Designing an antibody against a clostridial acyl carrier protein

The starting design is an antibody Fv that sits with both chains against an acyl carrier protein from Clostridia. The binding effects described here come from predicted structures, and neither structures nor effects are measured.

The target sequence: MKEKILQICKNIDDTIDYSVDGLVDNGLLDSVTLIEIVSGLEDTLKISIPYEEISPENFNSIDAMIKMVTRYV

The starting antibody: VH: EVQLVESGGGLVQPGGSLRLSCAASGLTSSKYASRWVRQAPGKGLEWVSLIYRKDTTYYADSVKGRFIISRHNSKNILYLQMNSLRAEDTAVYFCARLIPGKNLDVWGQGTAVTVSA VL: DIQLTQSPSFLSASVGDRVTITCRASQGVYFFLAWYQQKPGRAPKLLIYAVSNLDSGVPSRFSGSGSGTVFTLTISSLQPEDFATYYCQQDASYEGTFGQGTKLEIK

Predicted structure:
């Protein structure tokens, strides 16, 4: 799961260091990149992510993304 | 400490052209202006154009096909080429810096463009 | 295109009052909502980003809240220097649209 999510993120923008915390809070993910990542997660994992899950706490790290998506797979 | 300075505004007749420039100072990295926003006299703020990663550009419908956003190879100067100007393009034009996650945190003071016969 | 509608368009209040300005989006903007202050003849100044985060140097009397399509800017104790026009802006799309503005007059 971790490697799959990381590859989805890198396919959108490979210049970002996804190993850090605070991807949203520290301004590493802009809104467009984040929304593209959501679409990539949904398409690749064949899931639907509820609107309310799109939040800083769910996207501030790869581990946070893993926790969020595993609720829907 | 980061300052943005617009230039190139002025008085022009309908159908004319102007090129606006936005220079950044106080930074040597990729933190530079990427957006143009305008404000007609007595009116609110209106987004005009932006340049994004991989030099992808976007425009408001009101200026699409007439305005061209670009940036210098050094990435310290943002441009707006305005062609086929109309009276409704009369405004103060601001350049602004986008910090991902913080929106437009630095704005220039604006350059006035007047389109009048 | 995401439309932002602010209410009220004009607001008159006294020093020390609590003031609330509302921004309604035509569709969800997640947490990509910012507030700006603009004084006459000056460039806009970022106050709040990501709904509720104060930009550096912004007084703590300013606060933001909301989610989905409805967001608020609150000034807890109005000061004379808060006379300005306030704009919300969404950043959930490339368009980055602004609300029409709320002019705040101090009595």
């Amino acid at each position: 799961m971790k490697e799959k999510i990381l590859q989805i993120c890198k396919n959108i923008d490979d210049t970002i260091d996804y190993s850090v915390d605070g991807l949203v809070d520290n301004g590493l993910l802009d809104s467009v990149t984040l929304i593209e990542i959501v679409s990539g997660l949904e398409d690749t994992l064949k899931i639907s992510i509820p609107y309310e899950e799109i939040s800083p706490e769910n996207f501030n790290s790869i581990d946070a993304m893993i926790k969020m998506v595993t609720r829907y797979v | 400490e980061v300052q943005l300075v617009e230039s190139g505004g002025g008085l022009v007749q309908p159908g004319g052209s102007l090129r606006l420039s936005c220079a950044a100072s106080g930074l040597t990295s990729s933190k530079y202006a990427s957006r143009w926003v305008r404000q007609a006299p007595g009116k609110g703020l209106e987004w005009v154009s932006l340049i994004y990663r991989k030099d992808t550009t976007y425009y408001a419908d009101s200026v699409k096909g007439r305005f061209i956003i670009s940036r210098h190879n050094s990435k310290n100067i943002l441009y707006l080429q305005m062609n086929s100007l109309r009276a409704e393009d009369t405004a103060v034009y601001f350049c602004a810096r986008l910090i991902p996650g913080k929106n437009l945190d630095v704005w220039g003071q604006g350059t006035a463009v007047t389109v009048s016969a | 295109d995401i439309q932002l509608t602010q209410s009220p368009s004009f607001l008159s209040a006294s020093v020390g009052d609590r003031v609330t300005i509302t921004c309604r989006a035509s569709q969800g903007v997640y947490f990509f909502l910012a507030w700006y202050q603009q004084k006459p003849g000056r460039a806009p100044k970022l106050l709040i980003y990501a709904v509720s985060n104060l930009d550096s140097g912004v007084p703590s009397r300013f606060s933001g809240s909301g989610s989905g399509t409805v967001f608020t800017l609150t000034i807890s104790s109005l000061q004379p220097e808060d006379f300005a026009t306030y704009y919300c802006q969404q950043d959930a799309s490339y368009e980055g649209t602004f609300g029409q503005g709320t002019k705040l007059e101090i009595k």

Numbering runs sequentially along each chain. Light-chain Tyr30, Phe31 and Phe32 cover a largely hydrophobic patch that includes the target's Leu34, Ile35, Tyr51 and Ile54. The backbone of light-chain Val29, Tyr30 and Gly68 hydrogen-bonds to that Tyr51, and light-chain Asp91 bonds to the target's Ser31. Heavy-chain Tyr52 and Arg53 meet a more polar surface, the target's Asp30, Thr33 and Glu36. Each variant is compared with its parent, the best design so far.

We begin with glycine in place of light-chain Tyr30 and tyrosine in place of light-chain Phe32. This variant is predicted to bind far worse and is set aside. The original rings lie against the target's Ile35 and its neighbours, whereas the variant has no reliable placement. Removing one ring and adding a hydroxyl to another plausibly spoils the hydrophobic fit.

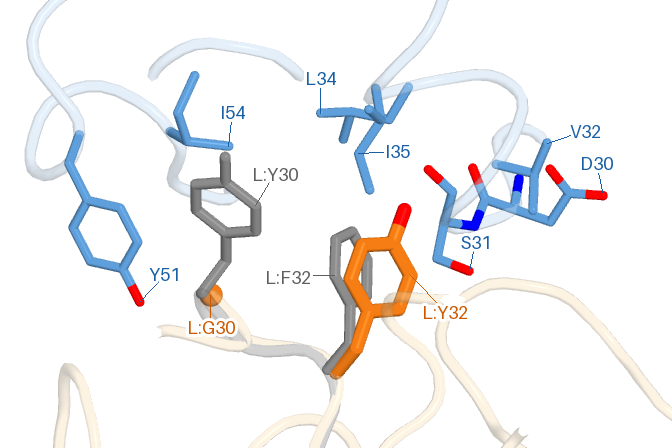
Light-chain Gly30 and Tyr32 are laid onto the parent's pose near the target's Leu34, Ile35 and Tyr51, with old side chains gray, new ones orange and target residues blue. Here and below, any dashes link polar atoms that lie close in one sampled model; only those that persist from model to model count as bonds in the text.

Next comes glycine in place of heavy-chain Pro100, with arginine in place of light-chain Asn53. The pair comes out ahead in the prediction and becomes the parent. The proline rests on the target's Gly27 and Asp30, while glycine only grazes Gly27. The asparagine has no lasting contact, but arginine forms a salt bridge with the target's Asp25 and lies against Pro56. Heavy-chain Arg53 also gains a bridge to the target's Asp30. Charge pairing may help, as may a more flexible loop.

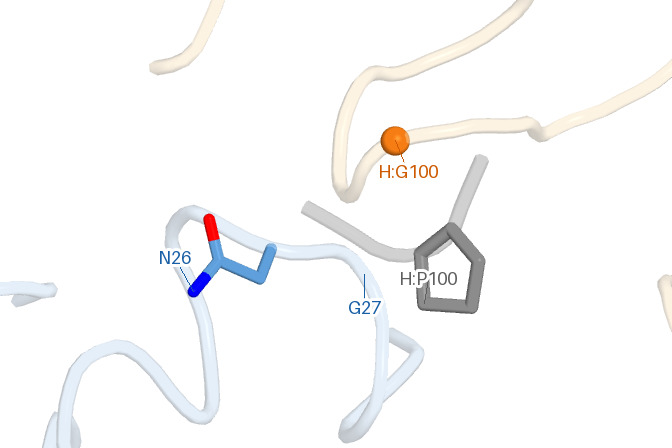
Glycine in place of heavy-chain Pro100 is shown by the target's Asn26 and Gly27, with the parent laid onto the new pose.

Now take valine in place of heavy-chain Gly100 and histidine in place of heavy-chain Gly101. The result is inferior by the score, so both glycines stay. Valine still only brushes the target's Gly27, and histidine skims the stretch from Val24 to Gly27. The added bulk finds no firm contact and may restrict the loop.

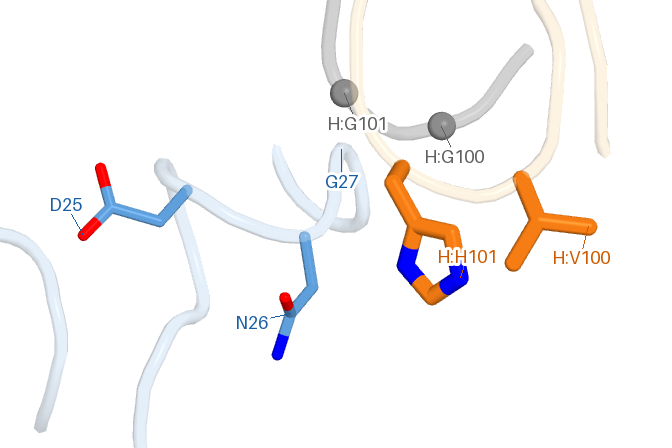
Heavy-chain Val100 and His101 face the target's Asp25, Asn26 and Gly27, with the parent laid onto the new pose.

The next variant has leucine in place of heavy-chain Ile99, isoleucine in place of heavy-chain Lys102 and leucine in place of light-chain Ala92. It is predicted to bind better, and all three carry forward. The heavy-chain positions make little contact before or after. Light-chain Leu92, however, settles against the target's Ile35, which alanine scarcely reaches. Heavy-chain Tyr52 bonds to the target's Asp30, and heavy-chain Arg53 trades a bridge to Asp13 for one to Glu36. Extra hydrophobic contact is a likely contributor, though it is not isolated.

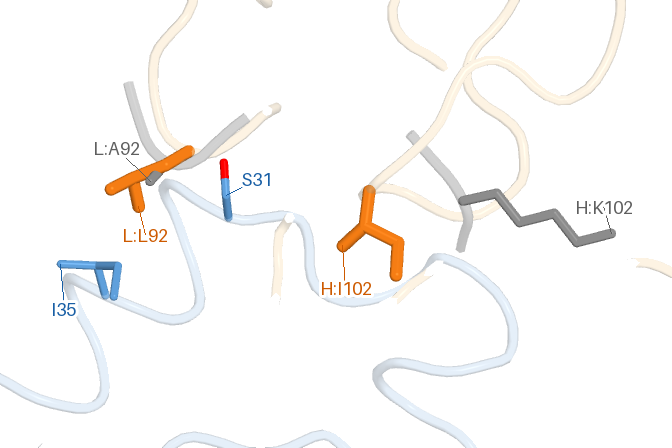
Light-chain Leu92 and heavy-chain Ile102 appear with the target's Ser31 and Ile35.

Methionine in place of light-chain Leu92, with asparagine in place of light-chain Tyr94, is predicted to be damaging and is dropped. The new residues still touch the target's Ile35 and Val32, respectively, but a polar amide is probably a poorer partner for valine than a ring. Heavy-chain Tyr52 and Arg53 also lose bonds to the target's Asp30, Thr33 and Glu36, although heavy-chain Lys54 gains a bridge to Asp13.

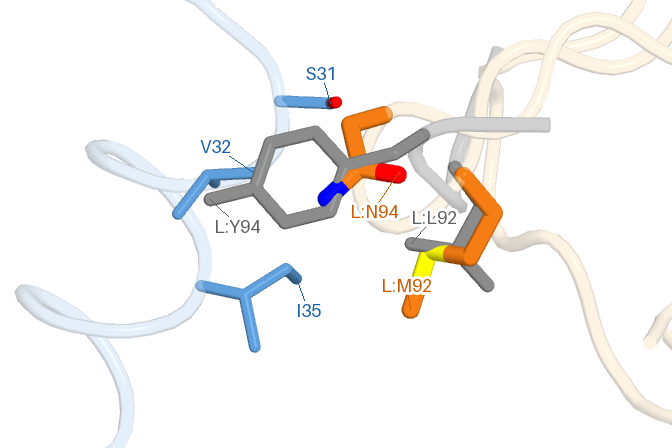
Light-chain Met92 and Asn94 are drawn with the target's Val32 and Ile35.

With alanine in place of heavy-chain Tyr52 and serine in place of heavy-chain Gly101, the design comes out behind in the prediction, and the parent stands. Alanine gives up the tyrosine's hydrogen bond and packing at the target's Asp30, while serine, like glycine, makes only glancing contact. Heavy-chain Arg53 lets go of the target's Thr33 and Glu36. Position 52 seems to need reach and a hydrogen-bond donor.

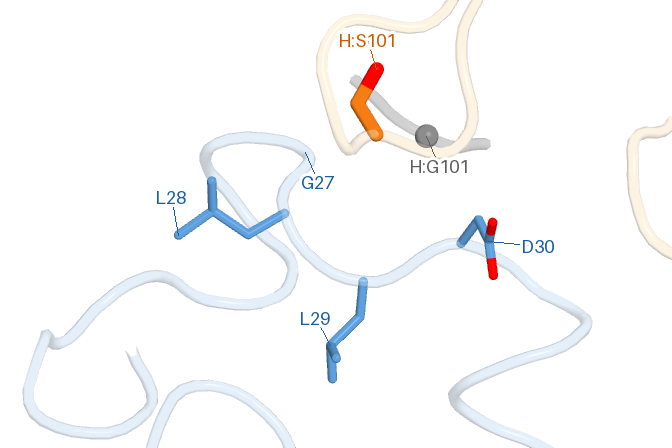
Serine in place of heavy-chain Gly101 is shown beside the target's Gly27, Leu29 and Asp30.

Consider histidine in place of heavy-chain Arg53 and proline in place of light-chain Tyr30. This combination is predicted to bind much worse and is discarded. The arginine bridges to the target's Asp30 and Glu36, and the tyrosine covers Ile35, Tyr51 and Ile54. Histidine is shorter and mostly neutral, and proline lacks both the aromatic ring and a backbone NH. Either could explain why no dependable pose emerges.

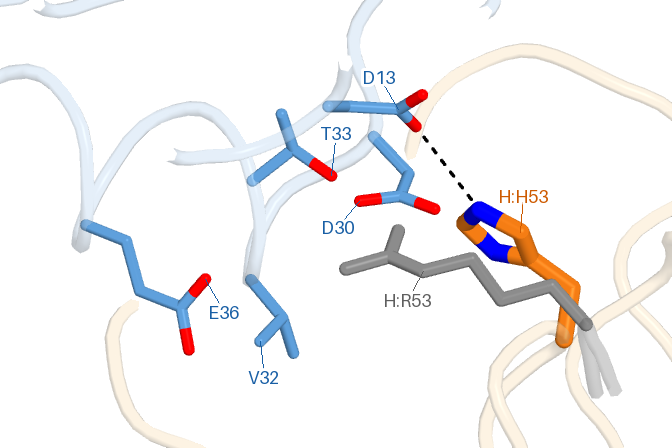
Histidine in place of heavy-chain Arg53 is drawn with the target's Asp30, Thr33 and Glu36.

Then we have tryptophan in place of light-chain Tyr30 and asparagine in place of light-chain Asp91. The variant is inferior by the score and is not kept. Tryptophan retains the tyrosine's contacts and adds the target's Leu34 and Val38, while asparagine preserves the backbone bond to Ser31. Light-chain Tyr94 leaves the target's Val32, and heavy-chain Arg53 gains a bridge to Asp13. These contacts do not readily explain the decline.

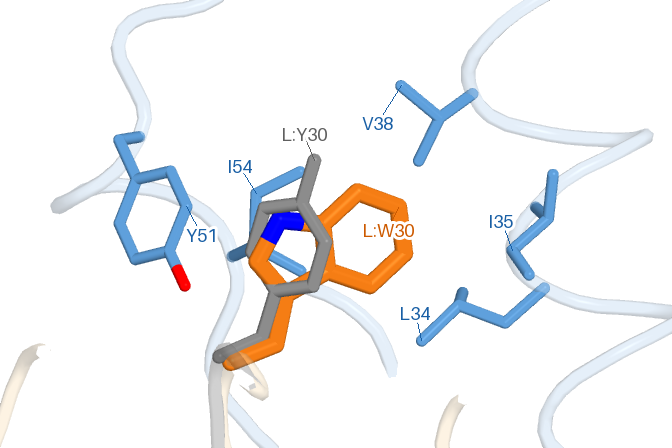
Tryptophan in place of light-chain Tyr30 is shown among the target's Leu34, Ile35, Val38, Tyr51 and Ile54.

Histidine in place of heavy-chain Arg53 returns, now with threonine in place of light-chain Phe32. The pair is predicted to be severely damaging, so the parent remains. Again the antibody cannot be placed with confidence. Losing the arginine's salt bridges could be responsible, but so could losing the ring that lies on the target's Ser31 and Leu34.

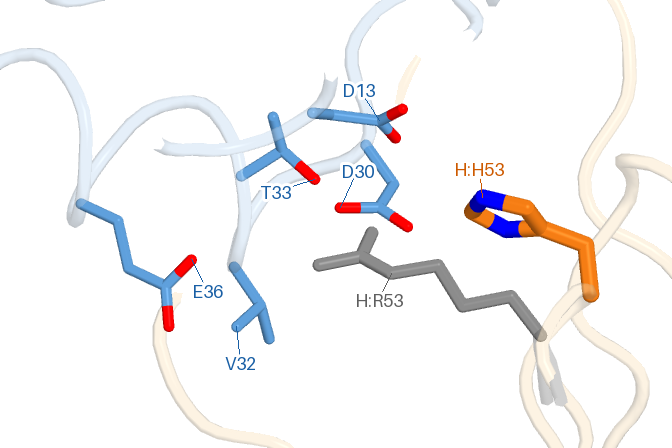
Heavy-chain His53 appears with the target's Asp13, Asp30 and Glu36.

Another variant carries lysine in place of heavy-chain Arg53, alanine in place of heavy-chain Gly100 and threonine in place of light-chain Arg53. The set is predicted to be tolerated, about level with the parent, which stays. Lysine keeps the bond to the target's Thr33 and bridges to Asp13 instead of Asp30 and Glu36. Threonine forfeits bridges to the target's Asp25 and Glu57, but alanine now rests on Gly27, and heavy-chain Ile102 on Asp30. Gains may offset losses, and the light-chain arginine appears dispensable in this setting.

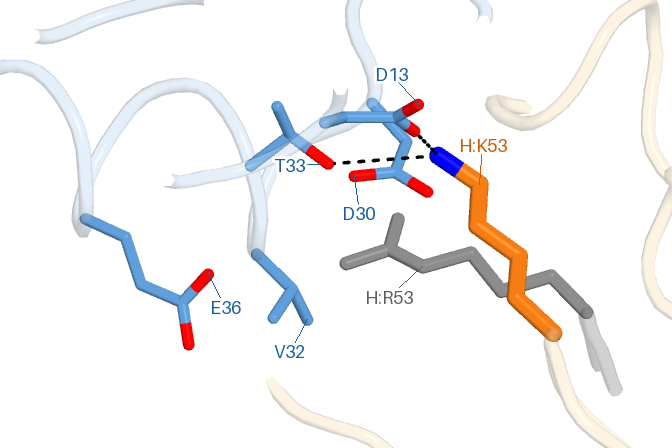
Lysine in place of heavy-chain Arg53 is drawn with the target's Asp13, Asp30, Thr33 and Glu36.

Phenylalanine in place of light-chain Gly28, with tyrosine in place of light-chain Arg53, comes out far behind in the prediction and is left out. Tyrosine cannot replace the salt bridges to the target's Asp25 and Glu57. Phenylalanine presses on the target's Tyr51, which glycine hardly touches, and the backbone bond from light-chain Tyr30 to that residue disappears. Heavy-chain Arg53 also loses the target's Thr33 and Glu36. A side chain at position 28 may disturb how the loop sits.

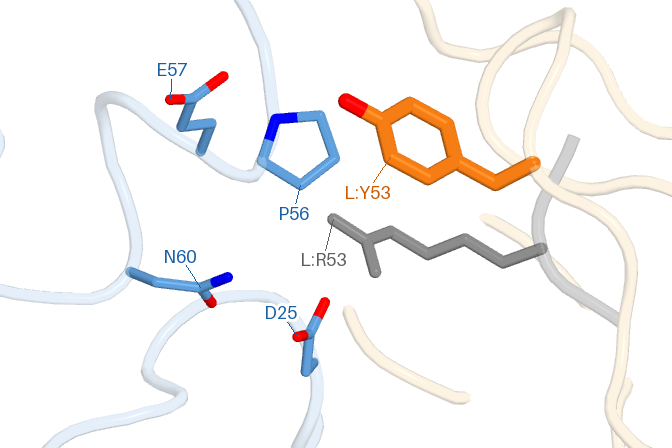
Tyrosine in place of light-chain Arg53 is shown near the target's Asp25, Pro56 and Glu57.

Now we try leucine in place of light-chain Gly28 and methionine in place of light-chain Arg53. This variant is predicted to bind worse, and neither change is kept. Methionine holds none of the arginine's contacts, while leucine leans on the target's Tyr51, and light-chain Tyr30 again loses its backbone bond there. Contacts with the target's Val32 and Glu36 go too. Since the arginine could be spared earlier, suspicion falls more on position 28.

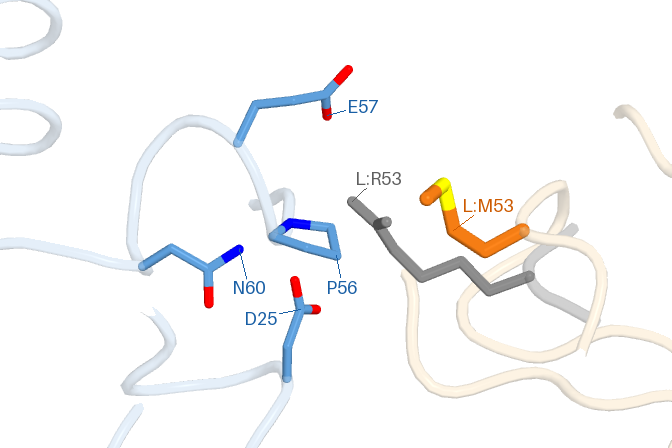
Methionine in place of light-chain Arg53 appears with the target's Asp25, Pro56 and Glu57.

Next is arginine in place of heavy-chain Tyr52 and glycine in place of light-chain Ser93. The pair is superior by the score and becomes the parent. Where tyrosine hydrogen-bonds to the target's Asp30, arginine makes a salt bridge, and it also lies along Val32 and bonds to Thr33. Heavy-chain Arg53 releases the target's Thr33 and Glu36. Glycine adds a backbone bond to the target's Ser31, where serine has no stable contact. Both charge pairing and a closer backbone approach could contribute.

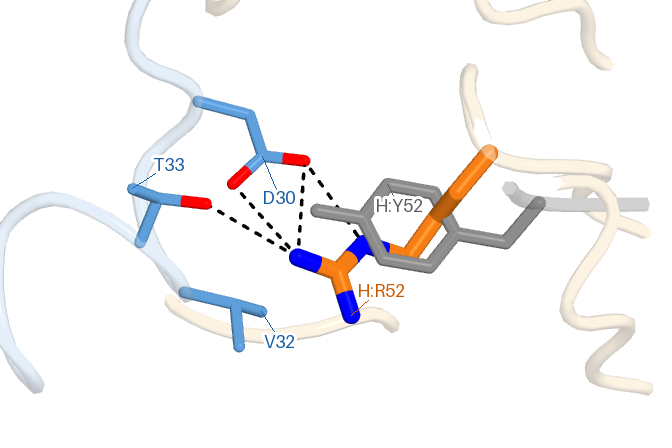
Arginine in place of heavy-chain Tyr52 is drawn with the target's Asp30, Val32 and Thr33.

Within the light chain, take threonine in place of Gly28, methionine in place of Tyr30 and serine in place of Asp91. The variant is predicted to bind far worse and is abandoned. Serine keeps the backbone bond to the target's Ser31, methionine covers the same residues as tyrosine, and threonine packs against Tyr51. Yet light-chain positions 30 and 68 both lose their backbone bonds to that Tyr51, suggesting that packing alone cannot hold this loop well.

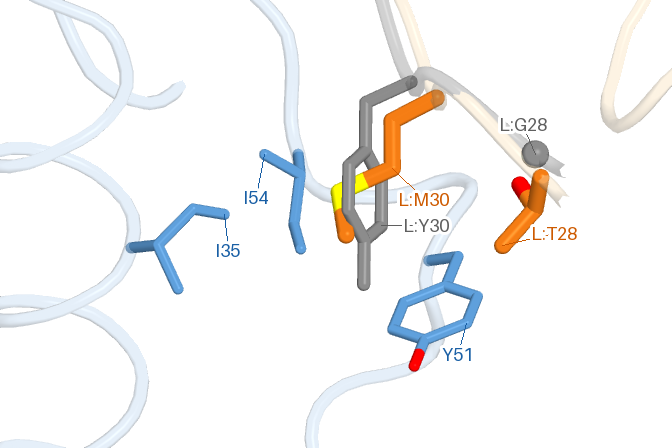
Light-chain Thr28 and Met30 are shown with the target's Ile35, Tyr51 and Ile54.

We turn to aspartate in place of heavy-chain Leu98, glutamine in place of light-chain Asp55 and glycine in place of light-chain Asp91. Together they are predicted to be advantageous, giving a new parent. The first two positions have no persistent target contact before or after, and glycine keeps the backbone bond to the target's Ser31. Heavy-chain Gly100 gains a backbone-to-backbone bond with that serine, while light-chain Phe32 slips off the target's Leu34 and Ile35. The benefit may be indirect, through a shift in the loops.

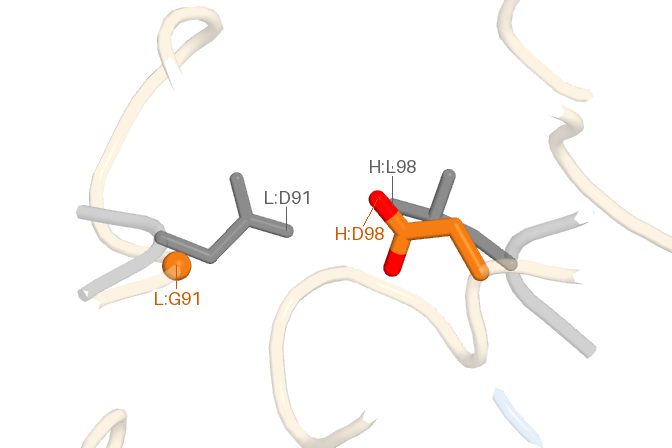
Light-chain Gly91 and heavy-chain Asp98 are shown, with no target residue near enough to draw.

Now the light chain receives glutamate in place of Gly28, methionine in place of Phe32 and proline in place of Leu92. This set is greatly inferior by the score, and the parent is retained. Methionine adds contact with the target's Leu34 and Ile35, but proline nearly loses Ile35. Glutamate lies against the target's Tyr51, and the backbone bonds to it from light-chain Val29 and Tyr30 vanish, as does the bond from heavy-chain Gly100 to the target's Ser31. Those losses probably outweigh the new packing.

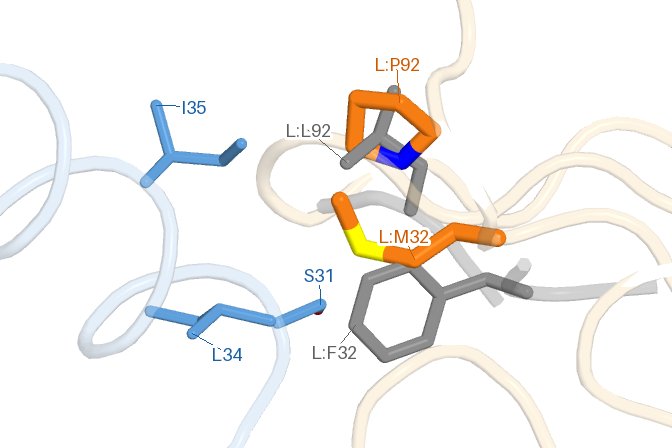
Light-chain Met32 and Pro92 are drawn with the target's Ser31, Leu34 and Ile35.

The best design is therefore that retained parent, which has a confidently modelled interface and is predicted to bind far better than the start. It has gained heavy-chain Arg52, Asp98, Leu99, Gly100 and Ile102, and light-chain Arg53, Gln55, Gly91, Leu92 and Gly93.

Its sequence: VH: EVQLVESGGGLVQPGGSLRLSCAASGLTSSKYASRWVRQAPGKGLEWVSLIRRKDTTYYADSVKGRFIISRHNSKNILYLQMNSLRAEDTAVYFCARDLGGINLDVWGQGTAVTVSA VL: DIQLTQSPSFLSASVGDRVTITCRASQGVYFFLAWYQQKPGRAPKLLIYAVSRLQSGVPSRFSGSGSGTVFTLTISSLQPEDFATYYCQQGLGYEGTFGQGTKLEIK

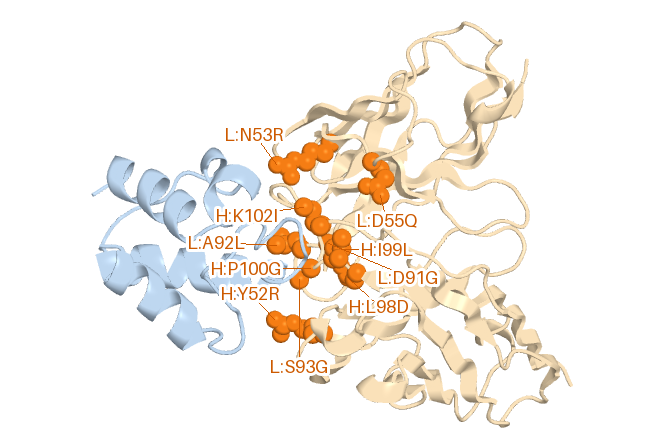
The whole final complex has the target in pale blue, the antibody in pale orange and side chains that differ from the start as orange spheres.

So what does this target want? Bearing in mind that no change is tested alone, the predictions favor hydrophobic cover for its patch around Leu34, Ile35 and Ile54, supplied by light-chain Tyr30, Phe31 and Leu92, with Phe32 alongside. They favor long, positive side chains opposite its acids: heavy-chain Arg52 at Asp30, heavy-chain Arg53 and Lys54 at Asp13 and, less critically, light-chain Arg53 at Asp25 and Glu57. Around the target's Ser31 they favor glycines that bond through the backbone, at heavy-chain 100 and light-chain 91 and 93.

The predictions argue against replacing light-chain Tyr30 or Phe32, adding bulk at heavy-chain 101, or putting short side chains at heavy-chain 52 and 53. They also disfavor any side chain tried at light-chain 28, since each such variant gains packing on the target's Tyr51 but loses backbone bonding to it.